# Reading an antibody interface on an H-NS-like protein

The starting design is an antibody Fv modelled against an Acidithiobacillus protein containing a histone-like H-NS C-terminal domain.

Target: MSILQELEAAKKAKEAADKRVEELLKQAKEEGLAEIRRIVEDLGLTAKDLLKLVPSEPQKMHRVRKSPAFWYQHPTDPNLVWKGAGPKPAWFKALSEEAQQACKIAAG

Starting design: VH: EVQLQQSGGELAKPGASVKMSCKSSGYSFTKSFFHWAKQAAGAGLEWIGYIYPESGNAAYNAAFKGKATLAADKSSSTAYMAAAALTSEDSAVYYCARVYGSRIEYWGQGTTLTVSS VL: DVLMTQAPLTLPVSLGDQASISCRSSQAFGDSEIKKLLEWYLQKPGQSPALLIYKASNRASGVPDRFSGSGSGTDFTLKISRVEAEDLGVYYCFQGLSFPLTFGGGTKLEIK

Backbone model:
């Protein structure tokens, strides 16, 4: 068994684990939103109430703002990255909406 | 070192479909953009689209929407292009290419598709 | 669509000559945010395309320094200071600035 074969096998295992993590994160987000919906219904919360909750938790807002789930990377130059906050770069605006979605990558 | 090995040549009848492959060796298949291009005999290069294998998301040149479909299989480190409703105008060499660094660095050897008239 | 127009379409040369190939885009590459997403490829007879120049002026690994790229805005040039037999083939420019991404029509470098 060559070291190159071992490396390729390890890369395949990593890719499979990355896909599984991505699937679990999607499921966890769906479950979280369903739980939030139940709480909203149980307590009769309004949109106004929910807005109060969002501004009143700066640490959670900091964590959300500090760790965006996805970045955007130019399809021919991976060094061109937009982290999804602030002004859109000209290279990103020059892509069609389909291409903009297709250059979405997981945040590093 | 990255190498792209494309599937063998195809002979197809009009109206058929074909699926060609591009197996990538080397590091980080899922986090690299793959591009596809067409070159008809005696003609220049025509860009088809790209795919990001980690997400499976693809974008297409409008000229190839409905004709070409891009896909990736992470477990085999292989990118695919399918072409449907073939006509003689689809006869060409098809290339896959992989982004590395700040550019499209690696190219496959090409797959020749011949659609009988 | 950004149209990439190459000139000349065919460039006959003698070995040792200088060669100059132009590529003009229908849309300007901006300066203030520029990454000059313009690449040059050589396709030798019977072979796949191979990268020569990226970001308008950077030589890819293993490309001899007789090749140079320059230009900005709409006008880009590939120069070969002394043509060798291994340089023969079709040259393509390629833009990554705007979707869809597009190749130039090609310039065939051939012996007189």
């Amino acid at each position: 068994m060559s070291i190159l074969q071992e490396l390729e096998a390890a890369k395949k295992a990593k890719e499979a684990a990355d896909k599984r993590v991505e699937e679990l994160l999607k499921q966890a987000k769906e479950e979280g939103l369903a739980e939030i919906r139940r709480i909203v219904e149980d307590l009769g919360l309004t949109a106004k109430d929910l807005l109060k909750l969002v501004p009143s938790e700066p640490q959670k807002m900091h964590r959300v703002r500090k760790s965006p789930a996805f970045w955007y990377q130019h399809p021919t130059d991976p060094n061109l990255v937009w982290k999804g906050a602030g002004p859109k770069p000209a290279w990103f605006k020059a892509l069609s909406e389909e291409a903009q979605q297709a250059c979405k990558i997981a945040a590093g | 070192e990255v190498q792209l090995q494309q599937s063998g040549g195809e002979l197809a009848k009009p109206g058929a479909s074909v699926k060609m492959s591009c197996k990538s060796s080397g590091y980080s298949f899922t986090k690299s953009f793959f591009h596809w291009a067409k070159q008809a005999a005696g003609a220049g290069l025509e860009w088809i689209g790209y795919i990001y294998p980690e997400s499976g998301n693809a974008a297409y040149n409008a000229a190839f929407k409905g004709k070409a479909t891009l896909a990736a299989d992470k477990s085999s480190s292989t990118a695919y292009m399918a072409a449907a409703a073939l006509t003689s105008e689809d006869s060409a060499v098809y290339y896959c290419a992989r982004v590395y660094g700040s550019r499209i660095e690696y190219w496959g050897q090409g797959t020749t598709l011949t659609v009988s008239s | 669509d950004v149209l990439m127009t190459q000139a000349p379409l065919t460039l006959p040369v003698s070995l040792g000559d200088q060669a100059s190939i132009s590529c003009r885009s229908s849309q300007a590459f901006g300066d203030s945010e520029i990454k000059k997403l313009l690449e040059w490829y050589l396709q030798k007879p019977g072979q796949s395309p191979a990268l020569l120049i990226y970001k308008a002026s950077n030589r890819a690994s293993g490309v001899p320094d007789r090749f140079s790229g320059s230009g900005s805005g709409t006008d880009f040039t590939l120069k070969i200071s002394r043509v060798e037999a291994e340089d023969l083939g079709v040259y393509y420019c390629f833009q990554g600035l705007s979707f869809p991404l597009t190749f130039g029509g090609g310039t065939k470098l051939e012996i007189k």

The heavy chain lies across target P75 and T76 and reaches the stretch from E98 to I105. The light chain meets target H74, D77, L80 and the region around A94. Numbering is sequential along each chain.

Every structure and binding effect here, however believable, is computed rather than measured. Each mutant is built on and compared with the reference, the best design so far.

## Mutant 1

Q: Light-chain L101 only grazes target T76. Is L101F likely to make the binder stickier?

A: Yes, likely much stickier. The ring packs against target H74, P75, T76 and L95, probably filling space that leucine leaves empty. This becomes the reference.

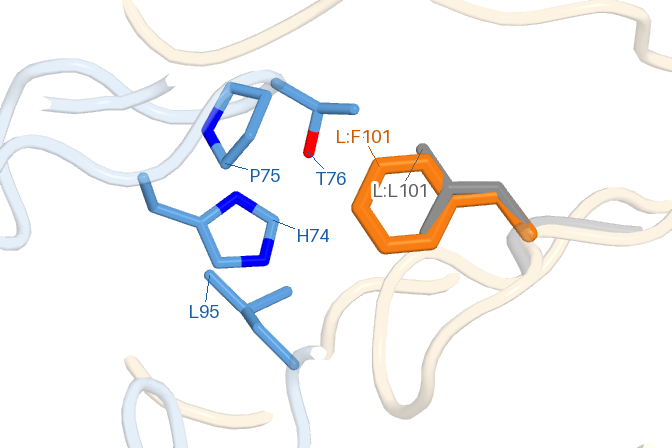
Light-chain L101F beside target H74, P75, T76 and L95, with the old side chain gray, the new one orange and the target blue. These views use one predicted model apiece and draw its polar contacts as dashes; the text goes by what most predictions agree on, which may be fewer bonds.

## Mutant 2

Q: Heavy-chain A58 brushes target E98 and A102, heavy-chain A59 packs on E98 and A99, and light-chain L37 on H74 and L80. Do heavy-chain A58I and A59G with light-chain L37I gain affinity?

A: No, predicted affinity falls sharply. No reliable pose emerges, so contacts cannot identify the cause.

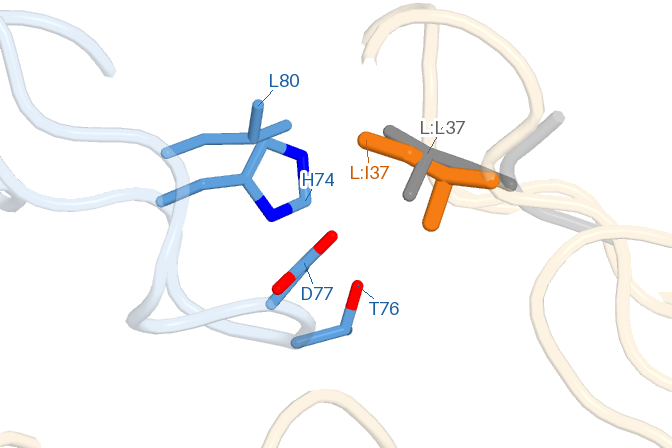
Light-chain L37I with target H74, T76, D77 and L80.

## Mutant 3

Q: Heavy-chain H35 packs on target P75 and hydrogen-bonds to its backbone, heavy-chain Y52 rests on target I105, and light-chain I34 has no steady contact. Do H35Q, Y52L and I34W compromise binding?

A: Yes, predicted binding suffers. Glutamine keeps the hydrogen bond without the packing, leucine only skims target I105 and its neighbors, and tryptophan stays unengaged. Losing either heavy-chain ring could be responsible.

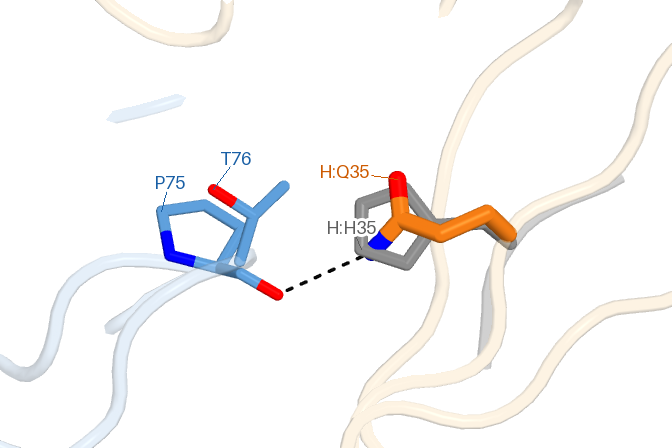
Heavy-chain H35Q with target P75 and T76.

## Mutant 4

Q: Heavy-chain Y27 has no steady contact, heavy-chain H35 holds target P75, and light-chain L37 covers target H74 and L80. What do Y27S, H35R and L37K do to binding?

A: They greatly weaken predicted binding, leaving no dependable pose. Two long, charged side chains may fit these packed sites poorly.

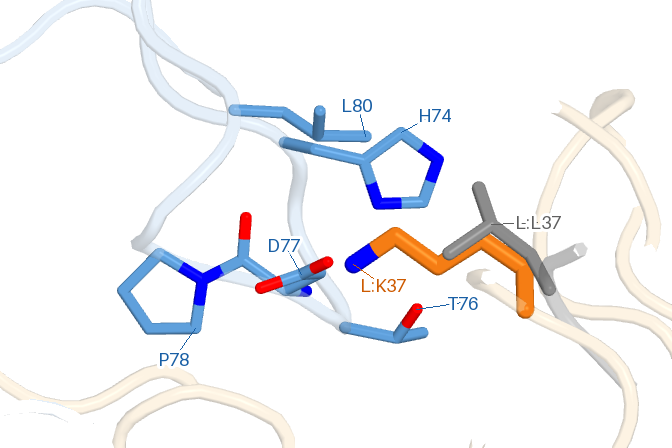
Light-chain L37K with target H74, D77 and L80.

## Mutant 5

Q: Heavy-chain S32 makes no lasting target contact. What happens to binding with S32T?

A: It likely stays put. Threonine also stays clear of the target, and the reference stands.

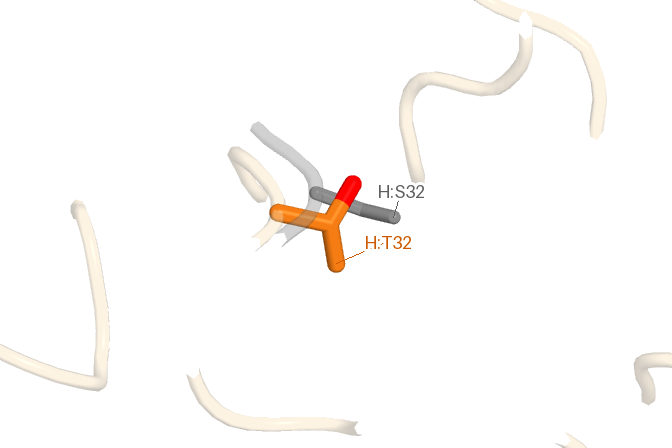
Heavy-chain S32T, with no target residue close enough to draw.

## Mutant 6

Q: Heavy-chain S55 and G101 graze target K104 and P78 respectively, while light-chain L37 packs on target H74 and L80. Are S55Y, G101T and L37T likely to make the binder stickier?

A: No, likely far less sticky. The tyrosine reaches target F70 and I105, but both threonines make only glancing contact. The pose shifts, separating heavy-chain S102 from target D77 and light-chain F101 from H74. The new packing apparently cannot offset these losses.

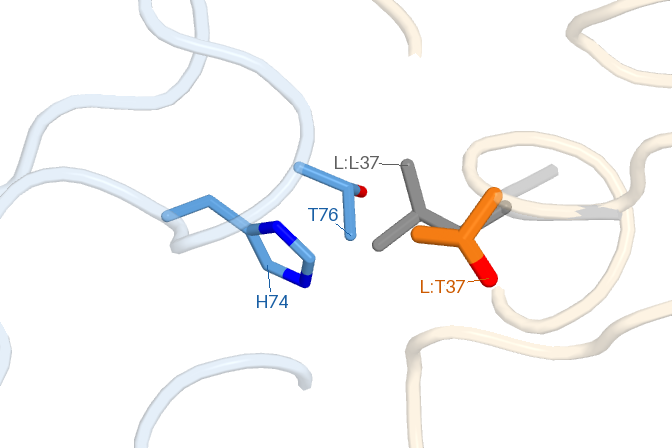
Light-chain L37T with target H74 and T76.

## Mutant 7

Q: Heavy-chain F33 packs on target Q73, P75 and C103. Is F33L a gain-of-affinity mutation?

A: No, it greatly reduces predicted affinity. Leucine keeps only P75. Heavy-chain Y52 picks up Q73 and C103, but heavy-chain Y50 loses its packing on target A99, and Y60 its backbone bond to E98. The broad ring seems to help seat neighboring residues.

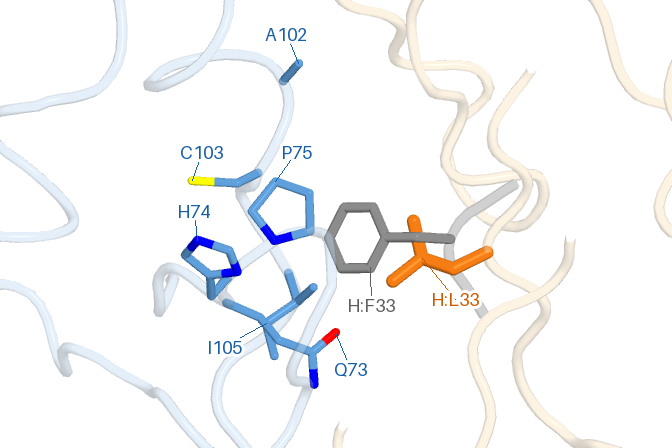
Heavy-chain F33L with target Q73, P75, C103 and I105.

## Mutant 8

Q: Heavy-chain Y100 and light-chain K36 lack steady contacts, and light-chain L97 brushes target A94. Do Y100G, K36R and L97F compromise binding?

A: No, they are a predicted improvement. Arginine forms a salt bridge with target D77 and packs on L80, while phenylalanine covers target A90, W91 and A94. Glycine adds no steady contact. Either the charge pairing or the nonpolar packing could help, and all three mutations enter the reference.

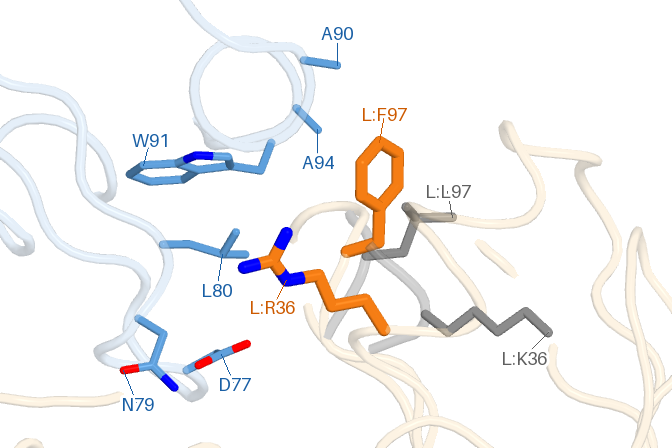
Light-chain L97F and K36R with target D77, L80, A90, W91 and A94.

## Mutant 9

Q: Heavy-chain S102 skims target T76 through N79, heavy-chain R103 shares a backbone hydrogen bond with T76, and light-chain I34 is unengaged. What do S102D, R103T and I34F do to binding?

A: They strengthen predicted binding. Aspartate hydrogen-bonds to target N79, threonine gives up the backbone bond, and phenylalanine finds no steady partner. Light-chain F94 also loses its packing on target T76. The N79 bond may outweigh these losses, though it is not tested alone. All three are carried forward.

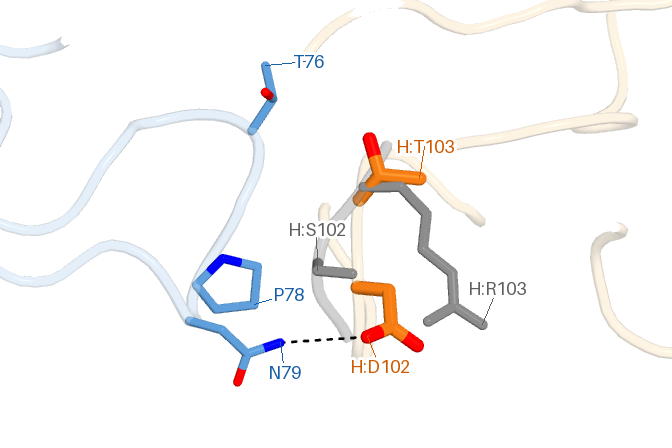
Heavy-chain S102D and R103T with target T76, P78 and N79.

## Mutant 10

Q: Heavy-chain F33 now touches target I105 as well as Q73, P75 and C103. What happens to binding with F33L in this reference?

A: It likely goes down. Leucine again reaches only P75, although light-chain F94 regains target T76. Two backgrounds now suggest that the ring's reach matters.

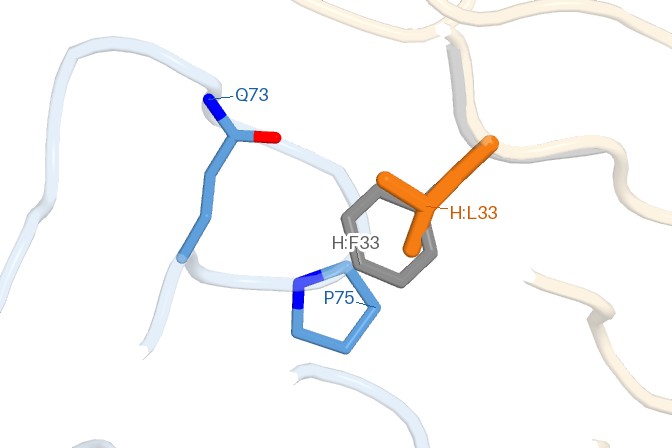
Heavy-chain F33L with target Q73 and P75.

## Mutant 11

Q: Heavy-chain Y27 is unengaged and A58 grazes target E98 and A102. Heavy-chain Y50 packs on target P75, A99 and A102 and bonds to A99's backbone. Are Y27R, Y50L and A58P likely to make the binder stickier?

A: No, binding is likely about unchanged, so the reference stays. Leucine retains only P75, while arginine and proline add nothing. A new hydrogen bond from heavy-chain T103 to target T76's backbone may compensate.

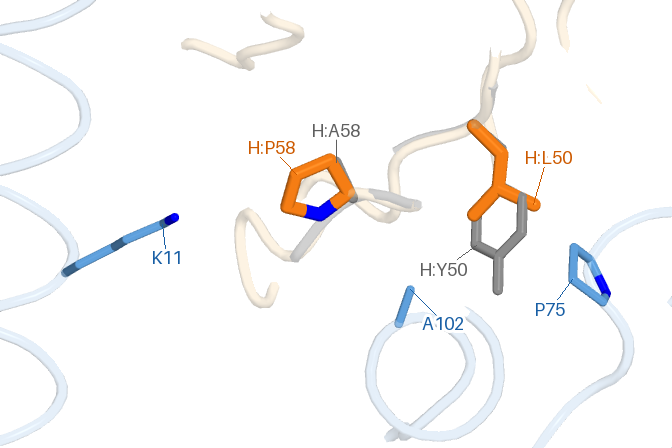
Heavy-chain Y50L and A58P with target K11, P75 and A102.

## Mutant 12

Q: Heavy-chain D102 bonds to target N79, heavy-chain T103 brushes T76 and P78, and light-chain F97 covers A90, W91 and A94. Do D102S, T103R and F97M gain affinity?

A: No, they reduce predicted affinity. Arginine restores the backbone bond to T76, but serine loses the N79 bond and methionine merely grazes A94. Light-chain R36 also loses its salt bridge to target D77. Any of these losses could contribute.

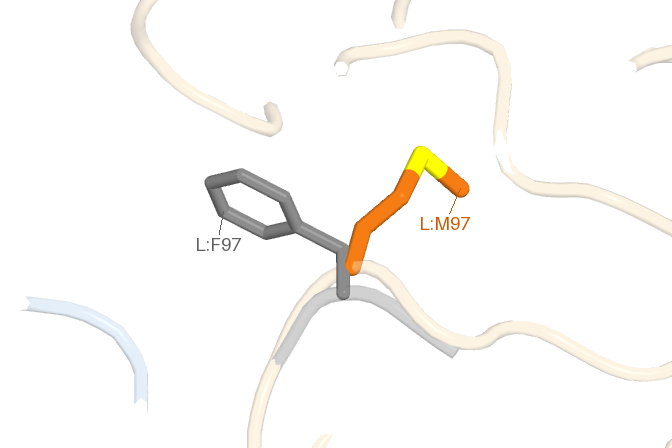
Light-chain F97M, with no target residue close enough to draw.

## Mutant 13

Q: Heavy-chain A59 packs on target E98 and A99, heavy-chain G100 skims P78, and light-chain E33 rests on A90. Do A59N, G100W and E33V compromise binding?

A: Yes, severely, according to the prediction. Asparagine adds target A102, tryptophan finds no steady contact, and valine only brushes W91. Heavy-chain Y50 loses its packing on target A99, heavy-chain Y60 its bond to E98, and light-chain F99 its packing on S96. Extra bulk may push this helix away.

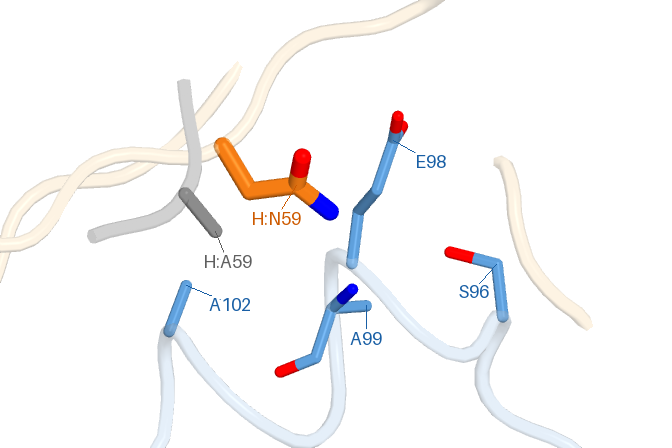
Heavy-chain A59N with target S96, E98, A99 and A102.

## Mutant 14

Q: Heavy-chain Y52 touches target I105, heavy-chain A59 touches E98 and A99, and light-chain F97 spans A90, W91 and A94. What do Y52L, A59L and F97P do to binding?

A: They sharply weaken predicted binding. L52 keeps I105 and L59 adds A102, but proline abandons most of the W91 patch. Heavy-chain Y50 leaves target A99 and heavy-chain N57 leaves A102, while new contacts form elsewhere. Crowding at heavy-chain 59 and the missing light-chain ring are both plausible causes.

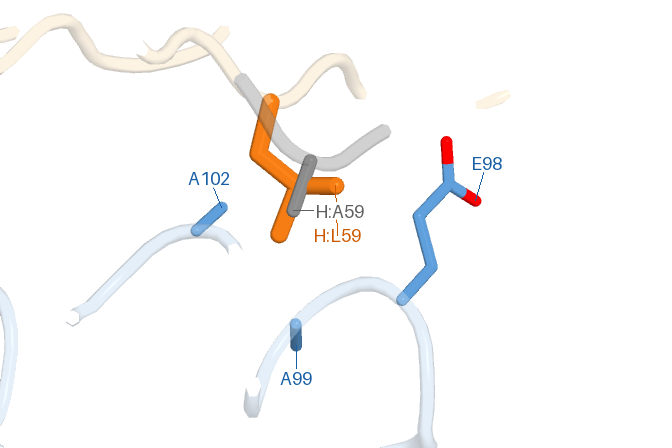
Heavy-chain A59L with target E98, A99 and A102.

## Mutant 15

Q: Heavy-chain N57 packs on target A102. What happens to binding with N57Q?

A: It likely holds steady. The longer amide makes the same contact, and the reference stays.

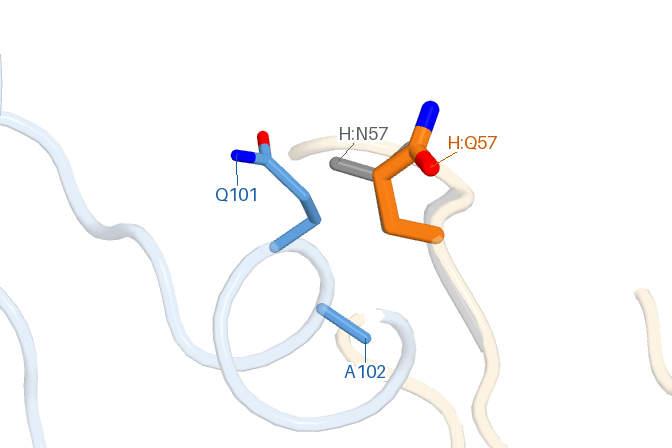
Heavy-chain N57Q with target Q101 and A102.

## Mutant 16

Q: Heavy-chain N57 rests on target A102, heavy-chain A58 grazes E98 and A102, and light-chain S61 is unengaged. Are N57V, A58G and S61N likely to make the binder stickier?

A: No, binding is likely much the same, and none is kept. All three contact patterns persist, suggesting that heavy-chain 57 needs no amide.

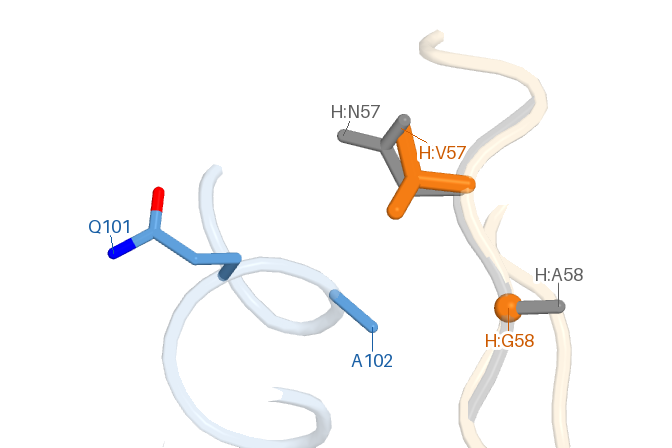
Heavy-chain N57V and A58G with target Q101 and A102.

## Mutant 17

Q: Heavy-chain F33 spans target Q73, P75, C103 and I105, while heavy-chain D102 bonds to N79 and T103 skims T76 and P78. Do F33Y, D102S and T103R gain affinity?

A: No, predicted affinity drops. Tyrosine bonds to Q73's backbone but loses C103 and I105. Serine trades the N79 bond for packing on D77, and arginine regains the T76 bond. Mutant 12 shares these two reversions, so tyrosine may not be the cause.

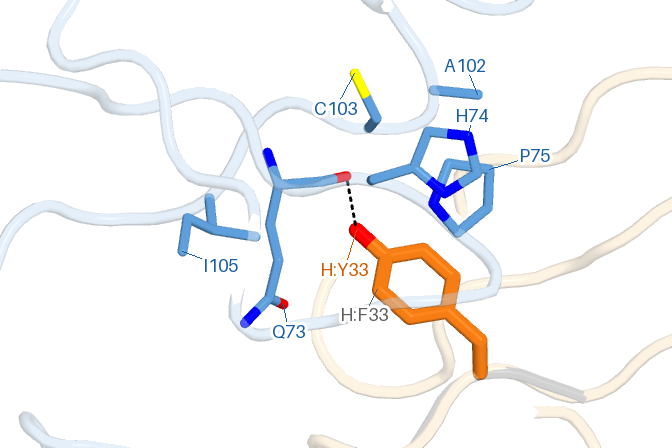
Heavy-chain F33Y with target Q73, P75, C103 and I105.

## Mutant 18

Q: Light-chain F99 packs on target L95, S96 and A99 and shares a backbone bond with A94. Does F99E compromise binding?

A: Yes, predicted binding weakens. Glutamate keeps the backbone bond and adds hydrogen bonds to S96, but loses L95 and A99. Polar bonds apparently cannot replace that nonpolar cover.

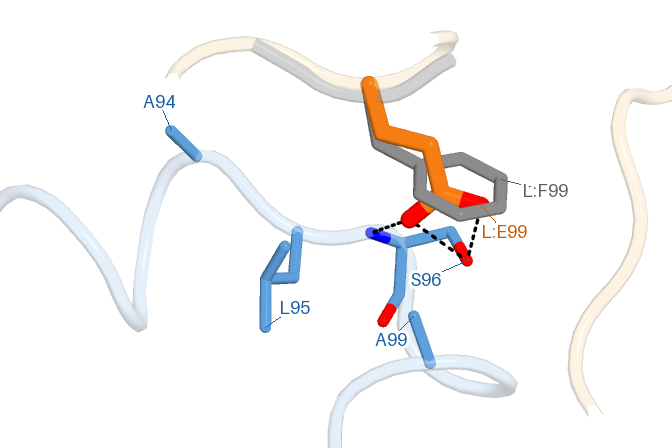
Light-chain F99E with target A94, L95, S96 and A99.

## What the target favors

Mutant 9 is the best overall, with a confidently modelled interface and far better predicted binding than the start. It carries heavy-chain Y100G, S102D and R103T and light-chain I34F, K36R, L97F and L101F.

Final design: VH: EVQLQQSGGELAKPGASVKMSCKSSGYSFTKSFFHWAKQAAGAGLEWIGYIYPESGNAAYNAAFKGKATLAADKSSSTAYMAAAALTSEDSAVYYCARVGGDTIEYWGQGTTLTVSS VL: DVLMTQAPLTLPVSLGDQASISCRSSQAFGDSEFKRLLEWYLQKPGQSPALLIYKASNRASGVPDRFSGSGSGTDFTLKISRVEAEDLGVYYCFQGFSFPFTFGGGTKLEIK

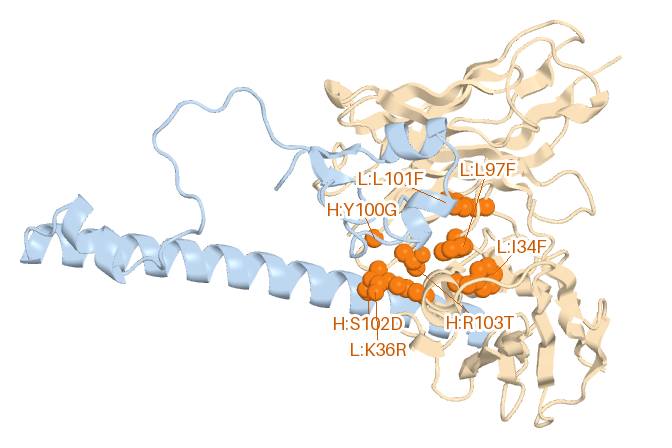
The final complex, with the target pale blue, the binder pale orange and the mutated side chains as orange spheres.

The predictions favor aromatic packing around target P75 and L95. Single mutations support phenylalanine at heavy-chain 33 and light-chain 99 and 101. Combined mutations suggest light-chain F97 against target W91, light-chain R36 paired with D77, and heavy-chain D102 bonding to N79.

With less certainty, they favor keeping histidine at heavy-chain 35, tyrosine at heavy-chain 52, a small alanine at heavy-chain 59 and leucine at light-chain 37. Heavy-chain 32 and 57 tolerate the changes tried. The predictions discourage shrinking the key rings, putting charge into packed sites, and crowding the target helix at E98 and A99.